Biochemist: The target is a bacterial PadR family transcriptional regulator, with this sequence: MQLTKAADVMQGTLDMLILKALAIEPTHGWGISDRIQRMSRDVFRIGQGSIYPALHRFDNRGWVTSYWRTTENNRIARYYELTAAGRHALTEEIARWRGYTGAVDLVIGAGQQQSIS

The starting minibinder is: SEENVSEEEAEYLVKVLKDLILKNMSKEDAIKILEKLEKEKDKKKRKEIKYELGNKMEKEGGKKLDEKDVEYLQKLPHRAVKELINAVKNN

Backbone model:
């Protein structure tokens, strides 16, 4: 199913999406939001009200570091970067997601044929 | 930006930044970075050194700087850097 409007992020996937966005390259909070939106082809539009609490949790867990830097638009912004622990956490979140969706696909595909392309 | 900062504002920035530095990092580390800043002729590299100083304050002080403190640091006119060095040396 293709969503043409912004959709809510499924429960339990927010952290994985934010970690994935940061794994590409360090960026600031608006950059995370923009990257997820572009990567999902506008399916996900995650607001700063969700992103910053997640970054706070990641900081407490040692999954990110952060620093001040001037953006390409010549503005001061706080940049976030994954630590090794953060990269490991992302790998685990992806594996958990793939296991979950694989199991769902088995149940959905029960009865022999796979008609989803 | 550094540009068009009055003498009165420069004095204020030196006082505020001296207090911020002494609160958050050793004098020795601060003077080293500030002397690097003083010698730098390129305006873009000066911005980078100022961020280096701010990030060092966070590491040594264990507390993130707020955006306003970072703005003050970036606004410090180059002509005032030597005065800041002297202020840090003398308390």
């Amino acid at each position: 199913m293709q969503l043409t409007k912004a959709a809510d992020v499924m429960q339990g996937t927010l952290d994985m999406l934010i970690l994935k966005a940061l794994a590409i390259e360090p960026t600031h909070g608006w950059g995370i939001s923009d990257r997820i939106q572009r990567m999902s082809r506008d399916v996900f539009r995650i607001g700063q009200g969700s992103i910053y609490p997640a970054l706070h949790r990641f900081d407490n867990r040692g999954w990110v570091t952060s620093y001040w830097r001037t953006t390409e638009n010549n503005r001061i912004a706080r940049y976030y970067e994954l630590t090794a622990a953060g990269r490991h956490a992302l790998t685990e979140e992806i594996a958990r997601w793939r296991g979950y969706t694989g199991a769902v696909d088995l149940v959905i595909g029960a009865g022999q044929q796979q008609s989803i392309s | 930006s550094e540009e068009n900062v009055s003498e009165e504002e420069a004095e204020y920035l030196v006082k505020v930044l001296k207090d911020l530095i002494l609160k958050n990092m050793s004098k020795e580390d601060a003077i080293k970075i500030l002397e690097k800043l003083e010698k730098e002729k390129d305006k873009k590299k000066r911005k980078e050194i100022k961020y280096e100083l701010g990030n060092k304050m966070e590491k040594e002080g264990g507390k993130k700087l707020d955006e306003k403190d970072v703005e003050y640091l970036q606004k410090l006119p180059h002509r005032a850097v030597k005065e800041l060095i002297n202020a840090v040396k003398n308390n």

Structural biologist: All the structures and effects here are computed predictions, judged at the binding interface rather than measured.

Biochemist: With the start as our reference, what do the binder edits Glu58→Trp/Val70→Tyr do?

Structural biologist: Glu58, in helix 3, hydrogen-bonds to target Trp68 and forms a salt bridge with target Arg78. Val70, in helix 4, rests against target Trp68 and Ile76. This candidate is strongly disfavored by the calculation and has no reliable bound arrangement. Two large rings may crowd Trp68, and the salt bridge is sacrificed, but these effects cannot be separated.

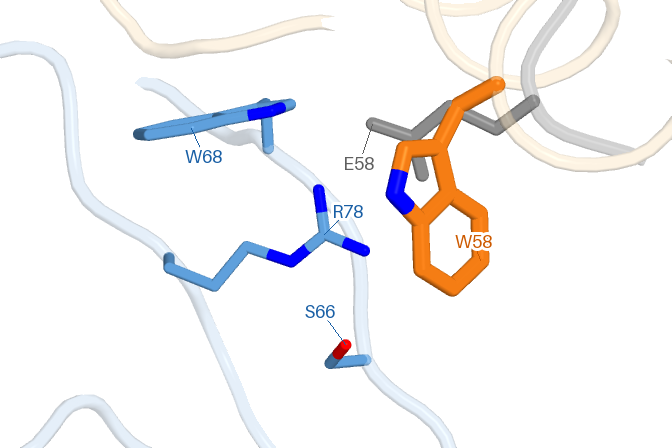
Binder Glu58→Trp is overlaid on the reference pose, with the old side chain gray, the new one orange, and target Ser66, Trp68 and Arg78 blue. Dashes in these pictures mark polar contacts in a single prediction; the text counts only contacts that most of the models share.

Biochemist: What about Lys64→Glu/Glu71→Trp?

Structural biologist: Lys64, in the binder loop between those helices, pairs with target Asp59 while lying against the like-charged target Arg78. Glu71, in helix 4, touches target Ile76. The candidate is expected to be a much weaker binder. Its placement is uncertain, though repulsion from Asp59 or the bulk of tryptophan could contribute.

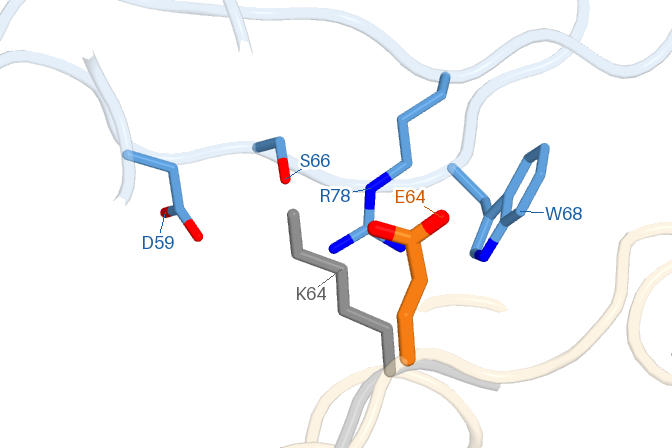
Binder Lys64→Glu is shown with target Asp59, Trp68 and Arg78.

Biochemist: How does Asn55→Ile/Lys64→Tyr/Glu67→Asn fare?

Structural biologist: Asn55, in helix 3, grazes target Tyr67 and Trp68. Lys64 pairs with target Asp59, and Glu67, in helix 4, leans on target Trp68. The calculation heavily disfavors the combination. With no dependable complex to inspect, I cannot blame any one edit.

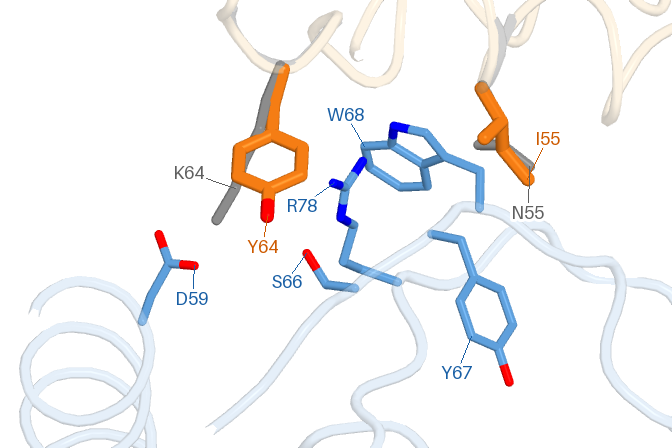
Binder Lys64→Tyr/Asn55→Ile is overlaid on the reference pose near target Asp59, Tyr67, Trp68 and Arg78.

Biochemist: And Lys47→Leu alone?

Structural biologist: Lys47, in helix 3, hydrogen-bonds to target Asn74. A much weaker binder is expected, with no clear docking position. Leucine's side chain cannot make that bond, which suggests that this version of the interface depends on it.

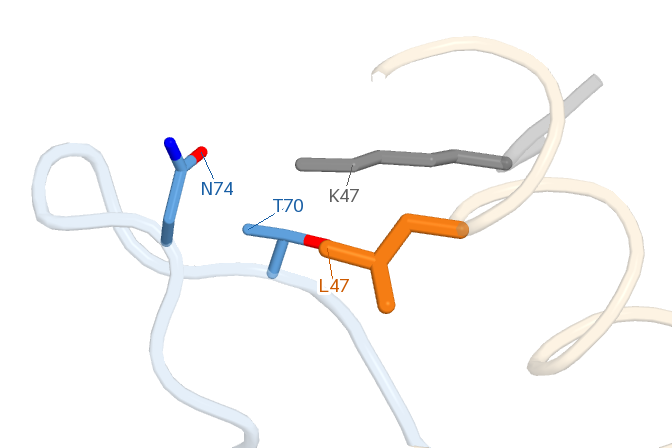
Binder Lys47→Leu appears beside target Thr70 and Asn74.

Biochemist: What happens with Lys59→Glu/Lys64→Glu/Glu67→Asp?

Structural biologist: Binder Lys59, in helix 3, has no lasting contact, whereas Lys64 meets target Asp59 and Arg78, and Glu67 meets target Trp68. This candidate is strongly disfavored, and its position is unresolved. Two charge reversals make the region more negative, perhaps a poor match for Asp59, and the shorter aspartate may cover less of Trp68.

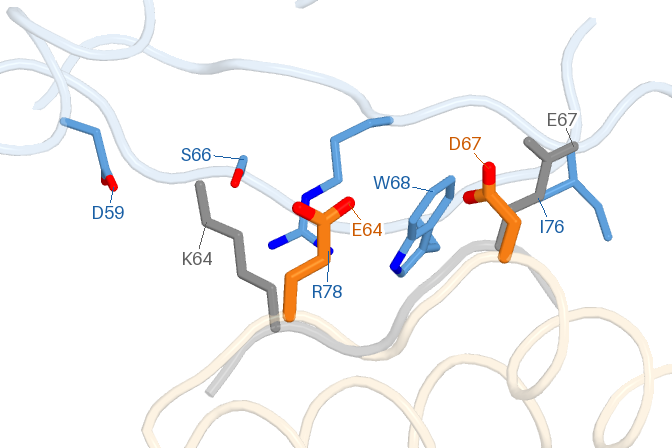
Binder Lys64→Glu/Glu67→Asp is overlaid on the reference pose near target Asp59, Trp68 and Arg78.

Biochemist: What does Glu71→Phe do?

Structural biologist: Glu71 lies against target Ile76, and the replacement is expected to be a weaker binder. A ring beside isoleucine sounds chemically reasonable, but no trustworthy arrangement emerges, so the contacts leave this unexplained.

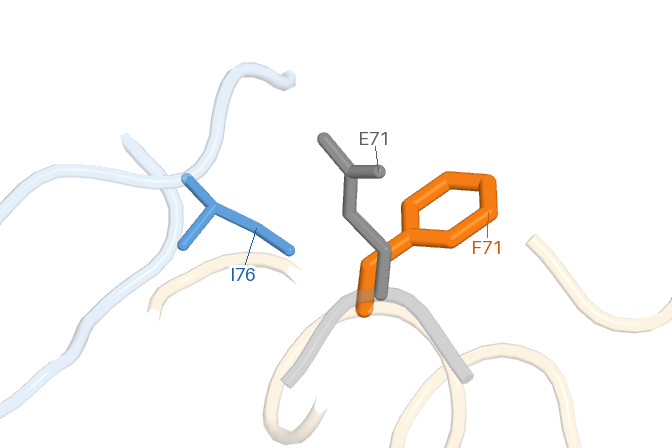
Binder Glu71→Phe is shown beside target Ile76.

Biochemist: How about Ser6→Glu/Gly62→Trp/Lys64→Asn?

Structural biologist: All three sit in binder loops, and only Lys64 consistently reaches the target, at Asp59 and Arg78. The calculation puts this candidate about level with the reference, which stays unchanged. Glu6 and Trp62 make no persistent contacts, while Asn64 touches and hydrogen-bonds to target Arg78. That bond, plus relief from charge repulsion, may offset the lost salt bridge.

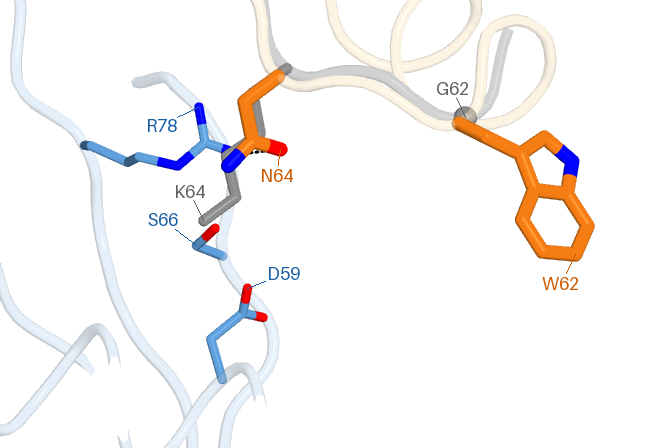
Binder Lys64→Asn/Gly62→Trp appears with target Asp59, Ser66 and Arg78.

Biochemist: And Tyr51→Glu/Asn55→His/Leu65→Tyr?

Structural biologist: Tyr51, in helix 3, spans target Trp68, Arg69 and Thr70, hydrogen-bonding to that threonine's side chain and backbone. Asn55 brushes target Tyr67 and Trp68, and loop residue Leu65 bonds through its own backbone to Trp68. The candidate is expected to be a far weaker binder and cannot be placed reliably. Trading a broad ring for a charge could be costly, although the other edits may matter too.

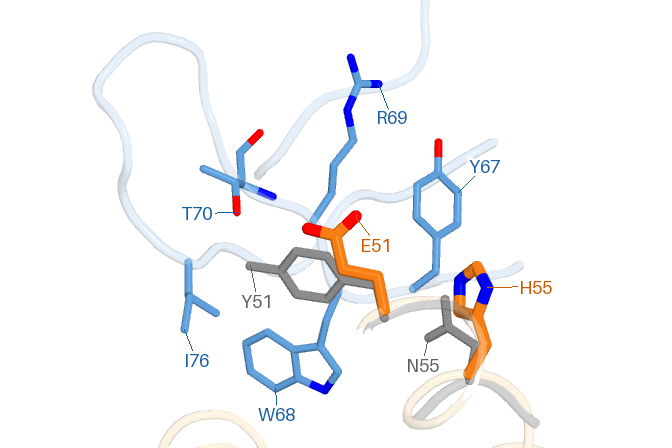
Binder Tyr51→Glu/Asn55→His is overlaid on the reference pose near target Tyr67, Trp68, Arg69 and Thr70.

Biochemist: What about Tyr51→Arg by itself?

Structural biologist: This replaces the same ring lying across target Trp68, Arg69 and Thr70. It is sharply disfavored by the calculation, with no convincing complex. Together with the glutamate candidate, it suggests that charge is poorly tolerated at binder position 51.

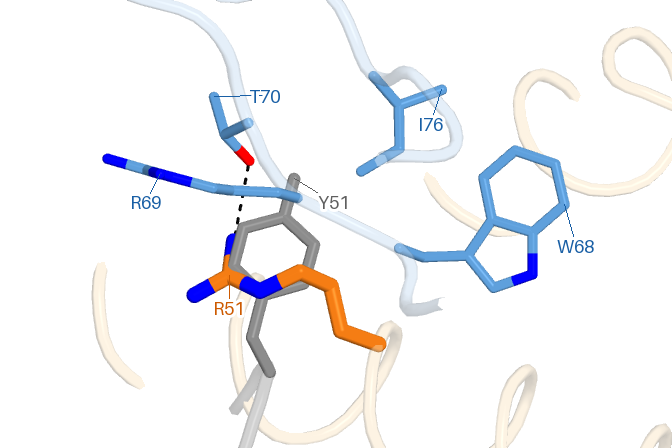
Binder Tyr51→Arg is shown with target Trp68, Arg69, Thr70 and Ile76.

Biochemist: How does Tyr51→Val/Lys64→Tyr/Gln74→Ser compare?

Structural biologist: Tyr51 covers that same target strand, Lys64 sits by target Asp59 and Arg78, and Gln74, in helix 4, touches target Ile76. This candidate is expected to be a stronger binder and becomes the reference.

Val51 nestles against target Trp68 and Ile76. Tyr64 hydrogen-bonds to target Asp59 and lies against both it and Arg78, while Ser74 only skims Ile76. Binder Lys47 now rests on target Thr70 and Asn74, bonding to the asparagine's backbone instead of its side chain, and binder Leu65 loses its backbone bond. Compact nonpolar packing and an uncharged partner for Arg78 plausibly help, but no edit earns individual credit.

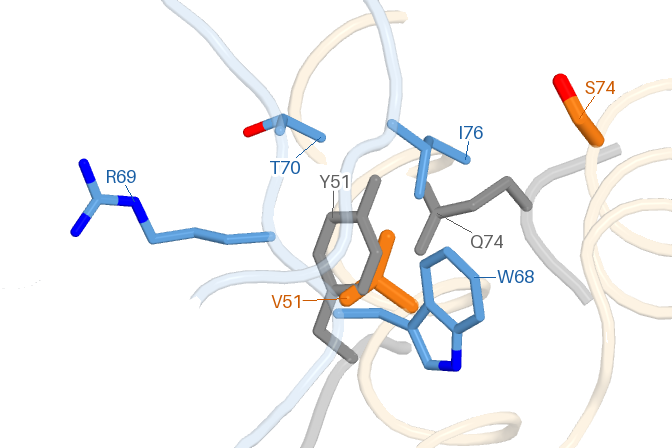
Binder Tyr51→Val/Gln74→Ser appears with target Trp68, Arg69, Thr70 and Ile76.

Biochemist: On this reference, what does Lys47→Leu do?

Structural biologist: Here Lys47 contacts target Thr70, Asn74 and Ile76, with that bond to the Asn74 backbone. The calculation favors the edit, so it joins the reference. Leu47 keeps all three neighbours without the hydrogen bond. The position now seems to serve mainly for packing, which leucine supplies without burying a charge. The same edit is strongly disfavored in the starting design, so its value depends on the surrounding residues.

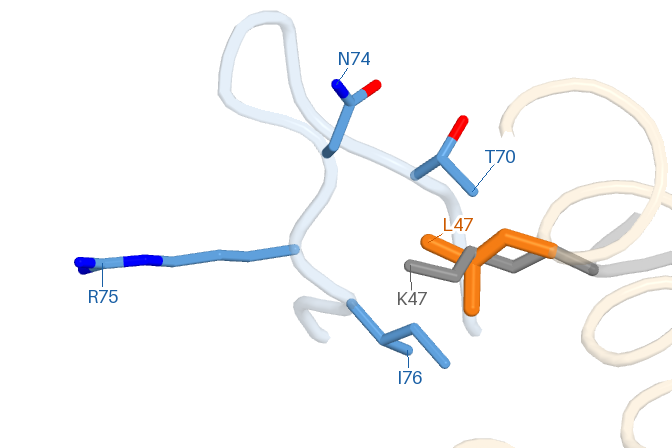
Binder Lys47→Leu is shown among target Thr70, Asn74, Arg75 and Ile76.

Biochemist: What about Leu47→Tyr/Asp66→Glu/Val70→Leu?

Structural biologist: Leu47 sits against target Thr70, Asn74 and Ile76, loop residue Asp66 just reaches target Trp68, and Val70 contacts both Trp68 and Ile76. A far weaker binder is expected, without a well-defined pose. Every edit enlarges a side chain, so crowding is possible, but I cannot say where.

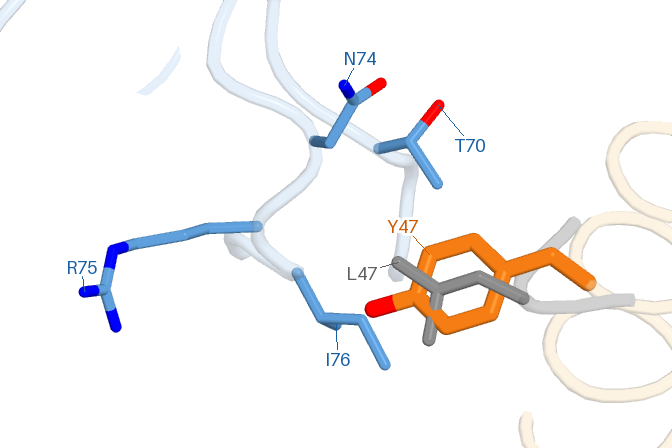
Binder Leu47→Tyr appears among target Thr70, Asn74, Arg75 and Ile76.

Biochemist: And Asp66→Tyr/Val70→Tyr?

Structural biologist: Asp66 has only its marginal contact with target Trp68, while Val70 fits against target Trp68 and Ile76. The pair is heavily disfavored and yields no credible docking. Every candidate so far that enlarges Val70 fares badly, hinting at limited room, although none changes it alone.

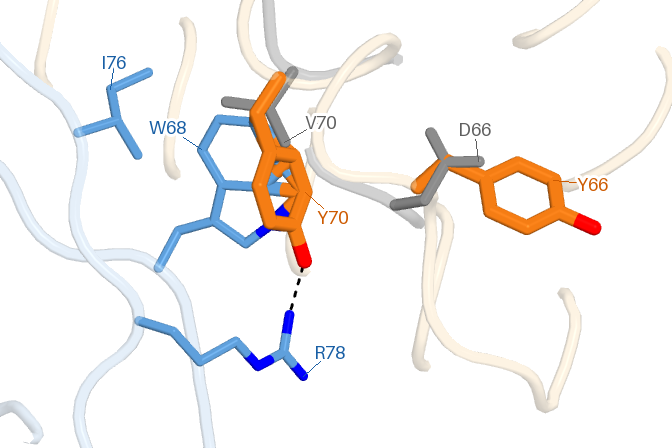
Binder Val70→Tyr/Asp66→Tyr is shown with target Trp68, Ile76 and Arg78.

Biochemist: What comes of Asn55→Tyr/Tyr64→Pro?

Structural biologist: In this reference, Asn55 touches target Trp68 and hydrogen-bonds to its backbone, while Tyr64 bonds to target Asp59 and leans on Arg78. The candidate is expected to be a much weaker binder. Its geometry is uncertain, but proline cannot donate the bond to Asp59 and may distort the loop, and tyrosine may be too large for asparagine's place.

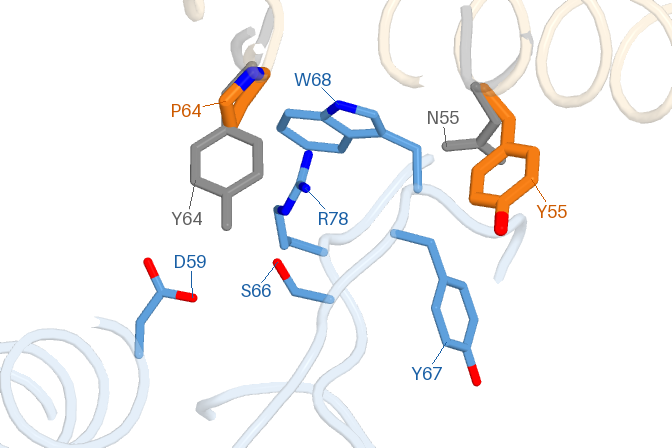
Binder Tyr64→Pro/Asn55→Tyr is overlaid on the reference pose near target Asp59, Tyr67, Trp68 and Arg78.

Biochemist: How does Gly54→Ala/Ser74→Gln fare?

Structural biologist: Gly54, in helix 3, has no regular target partner, and Ser74 scarcely reaches target Ile76. This candidate is favored by the calculation, and both edits enter the reference. Ala54 touches target Trp68. The restored Gln74 lies along target Arg75 and Ile76 and hydrogen-bonds to the Ile76 backbone, while binder Leu47 also gains contact with Arg75. Alanine may fill a small gap and steady the helix, and glutamine has the reach that serine lacks. Either or both could account for the gain.

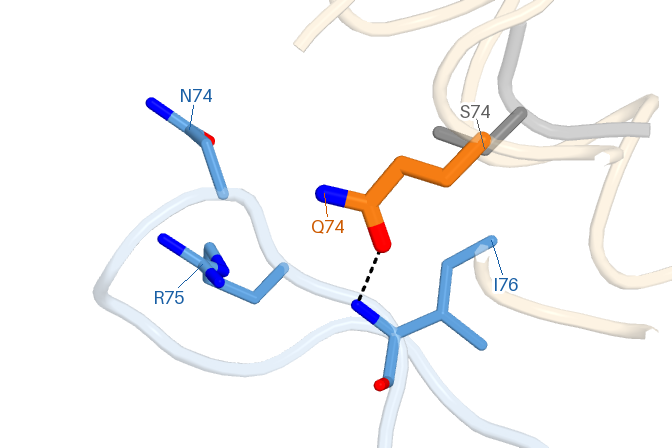
Binder Ser74→Gln appears beside target Asn74, Arg75 and Ile76.

Biochemist: What about Lys50→Ile/Asn55→Gln?

Structural biologist: Lys50, in helix 3, lightly brushes target Ile76, and Asn55 touches target Trp68 and bonds to its backbone. The calculation disfavors this pair, so the reference stands. Ile50 settles against Ile76, and Gln55 keeps asparagine's contacts while adding target Tyr67. However, binder Leu47 loses target Thr70 and Arg75, and binder Tyr64 loses its packing against target Asp59. The local gains may come at the expense of fit elsewhere.

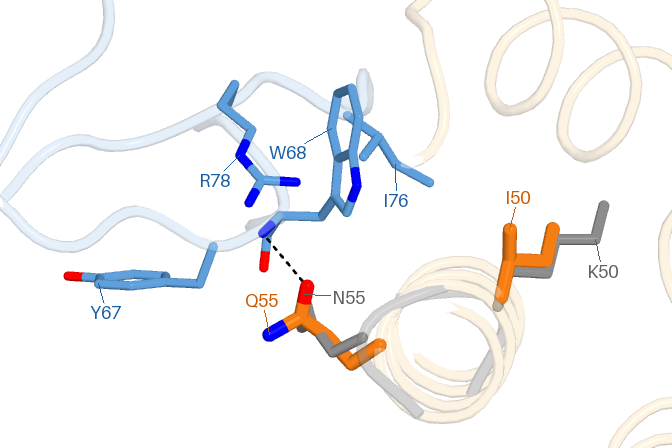
Binder Asn55→Gln/Lys50→Ile is shown with target Tyr67, Trp68 and Ile76.

Biochemist: Which candidate is best overall?

Structural biologist: The one carrying Lys47→Leu/Tyr51→Val/Gly54→Ala/Lys64→Tyr, with Gln74 as in the start. It is expected to be a far stronger binder than the starting design, and its interface is predicted with confidence. Its sequence is: SEENVSEEEAEYLVKVLKDLILKNMSKEDAIKILEKLEKEKDKKKRLEIKVELANKMEKEGGKYLDEKDVEYLQKLPHRAVKELINAVKNN

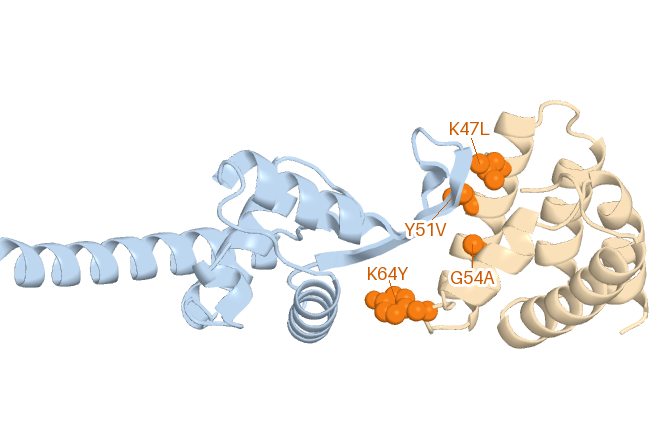
The whole final complex shows the target in pale blue and the binder in pale orange, with side chains that differ from the start as orange spheres.

Biochemist: So what does this target want from a binder?

Structural biologist: The predictions favor compact nonpolar side chains around Trp68 and Ile76 on the target's strands. Binder Val51 and Val70 touch both, Ala54 adds contact with Trp68, and Leu47 covers Ile76 along with target Thr70, Asn74 and Arg75. That leucine is favored only once the edits that include Val51 are in place.

Around this core, they favor polar groups with suitable reach. Binder Asn55 and Gln74 hydrogen-bond to the target backbone, and binder Glu48 bonds to target Thr70. Binder Glu58 engages target Trp68 and Arg78, with binder Glu67 also flanking the tryptophan. Binder Tyr64 spans target Asp59 and Arg78 without adding a charge.

They argue against charge at binder position 51 and aromatic rings at 71. More tentatively, since the edits come in groups, they disfavor enlarging Val70, replacing Asn55, or putting glutamate or proline at 64. Extra bulk appears useful only where it preserves the fit of the rest of the interface.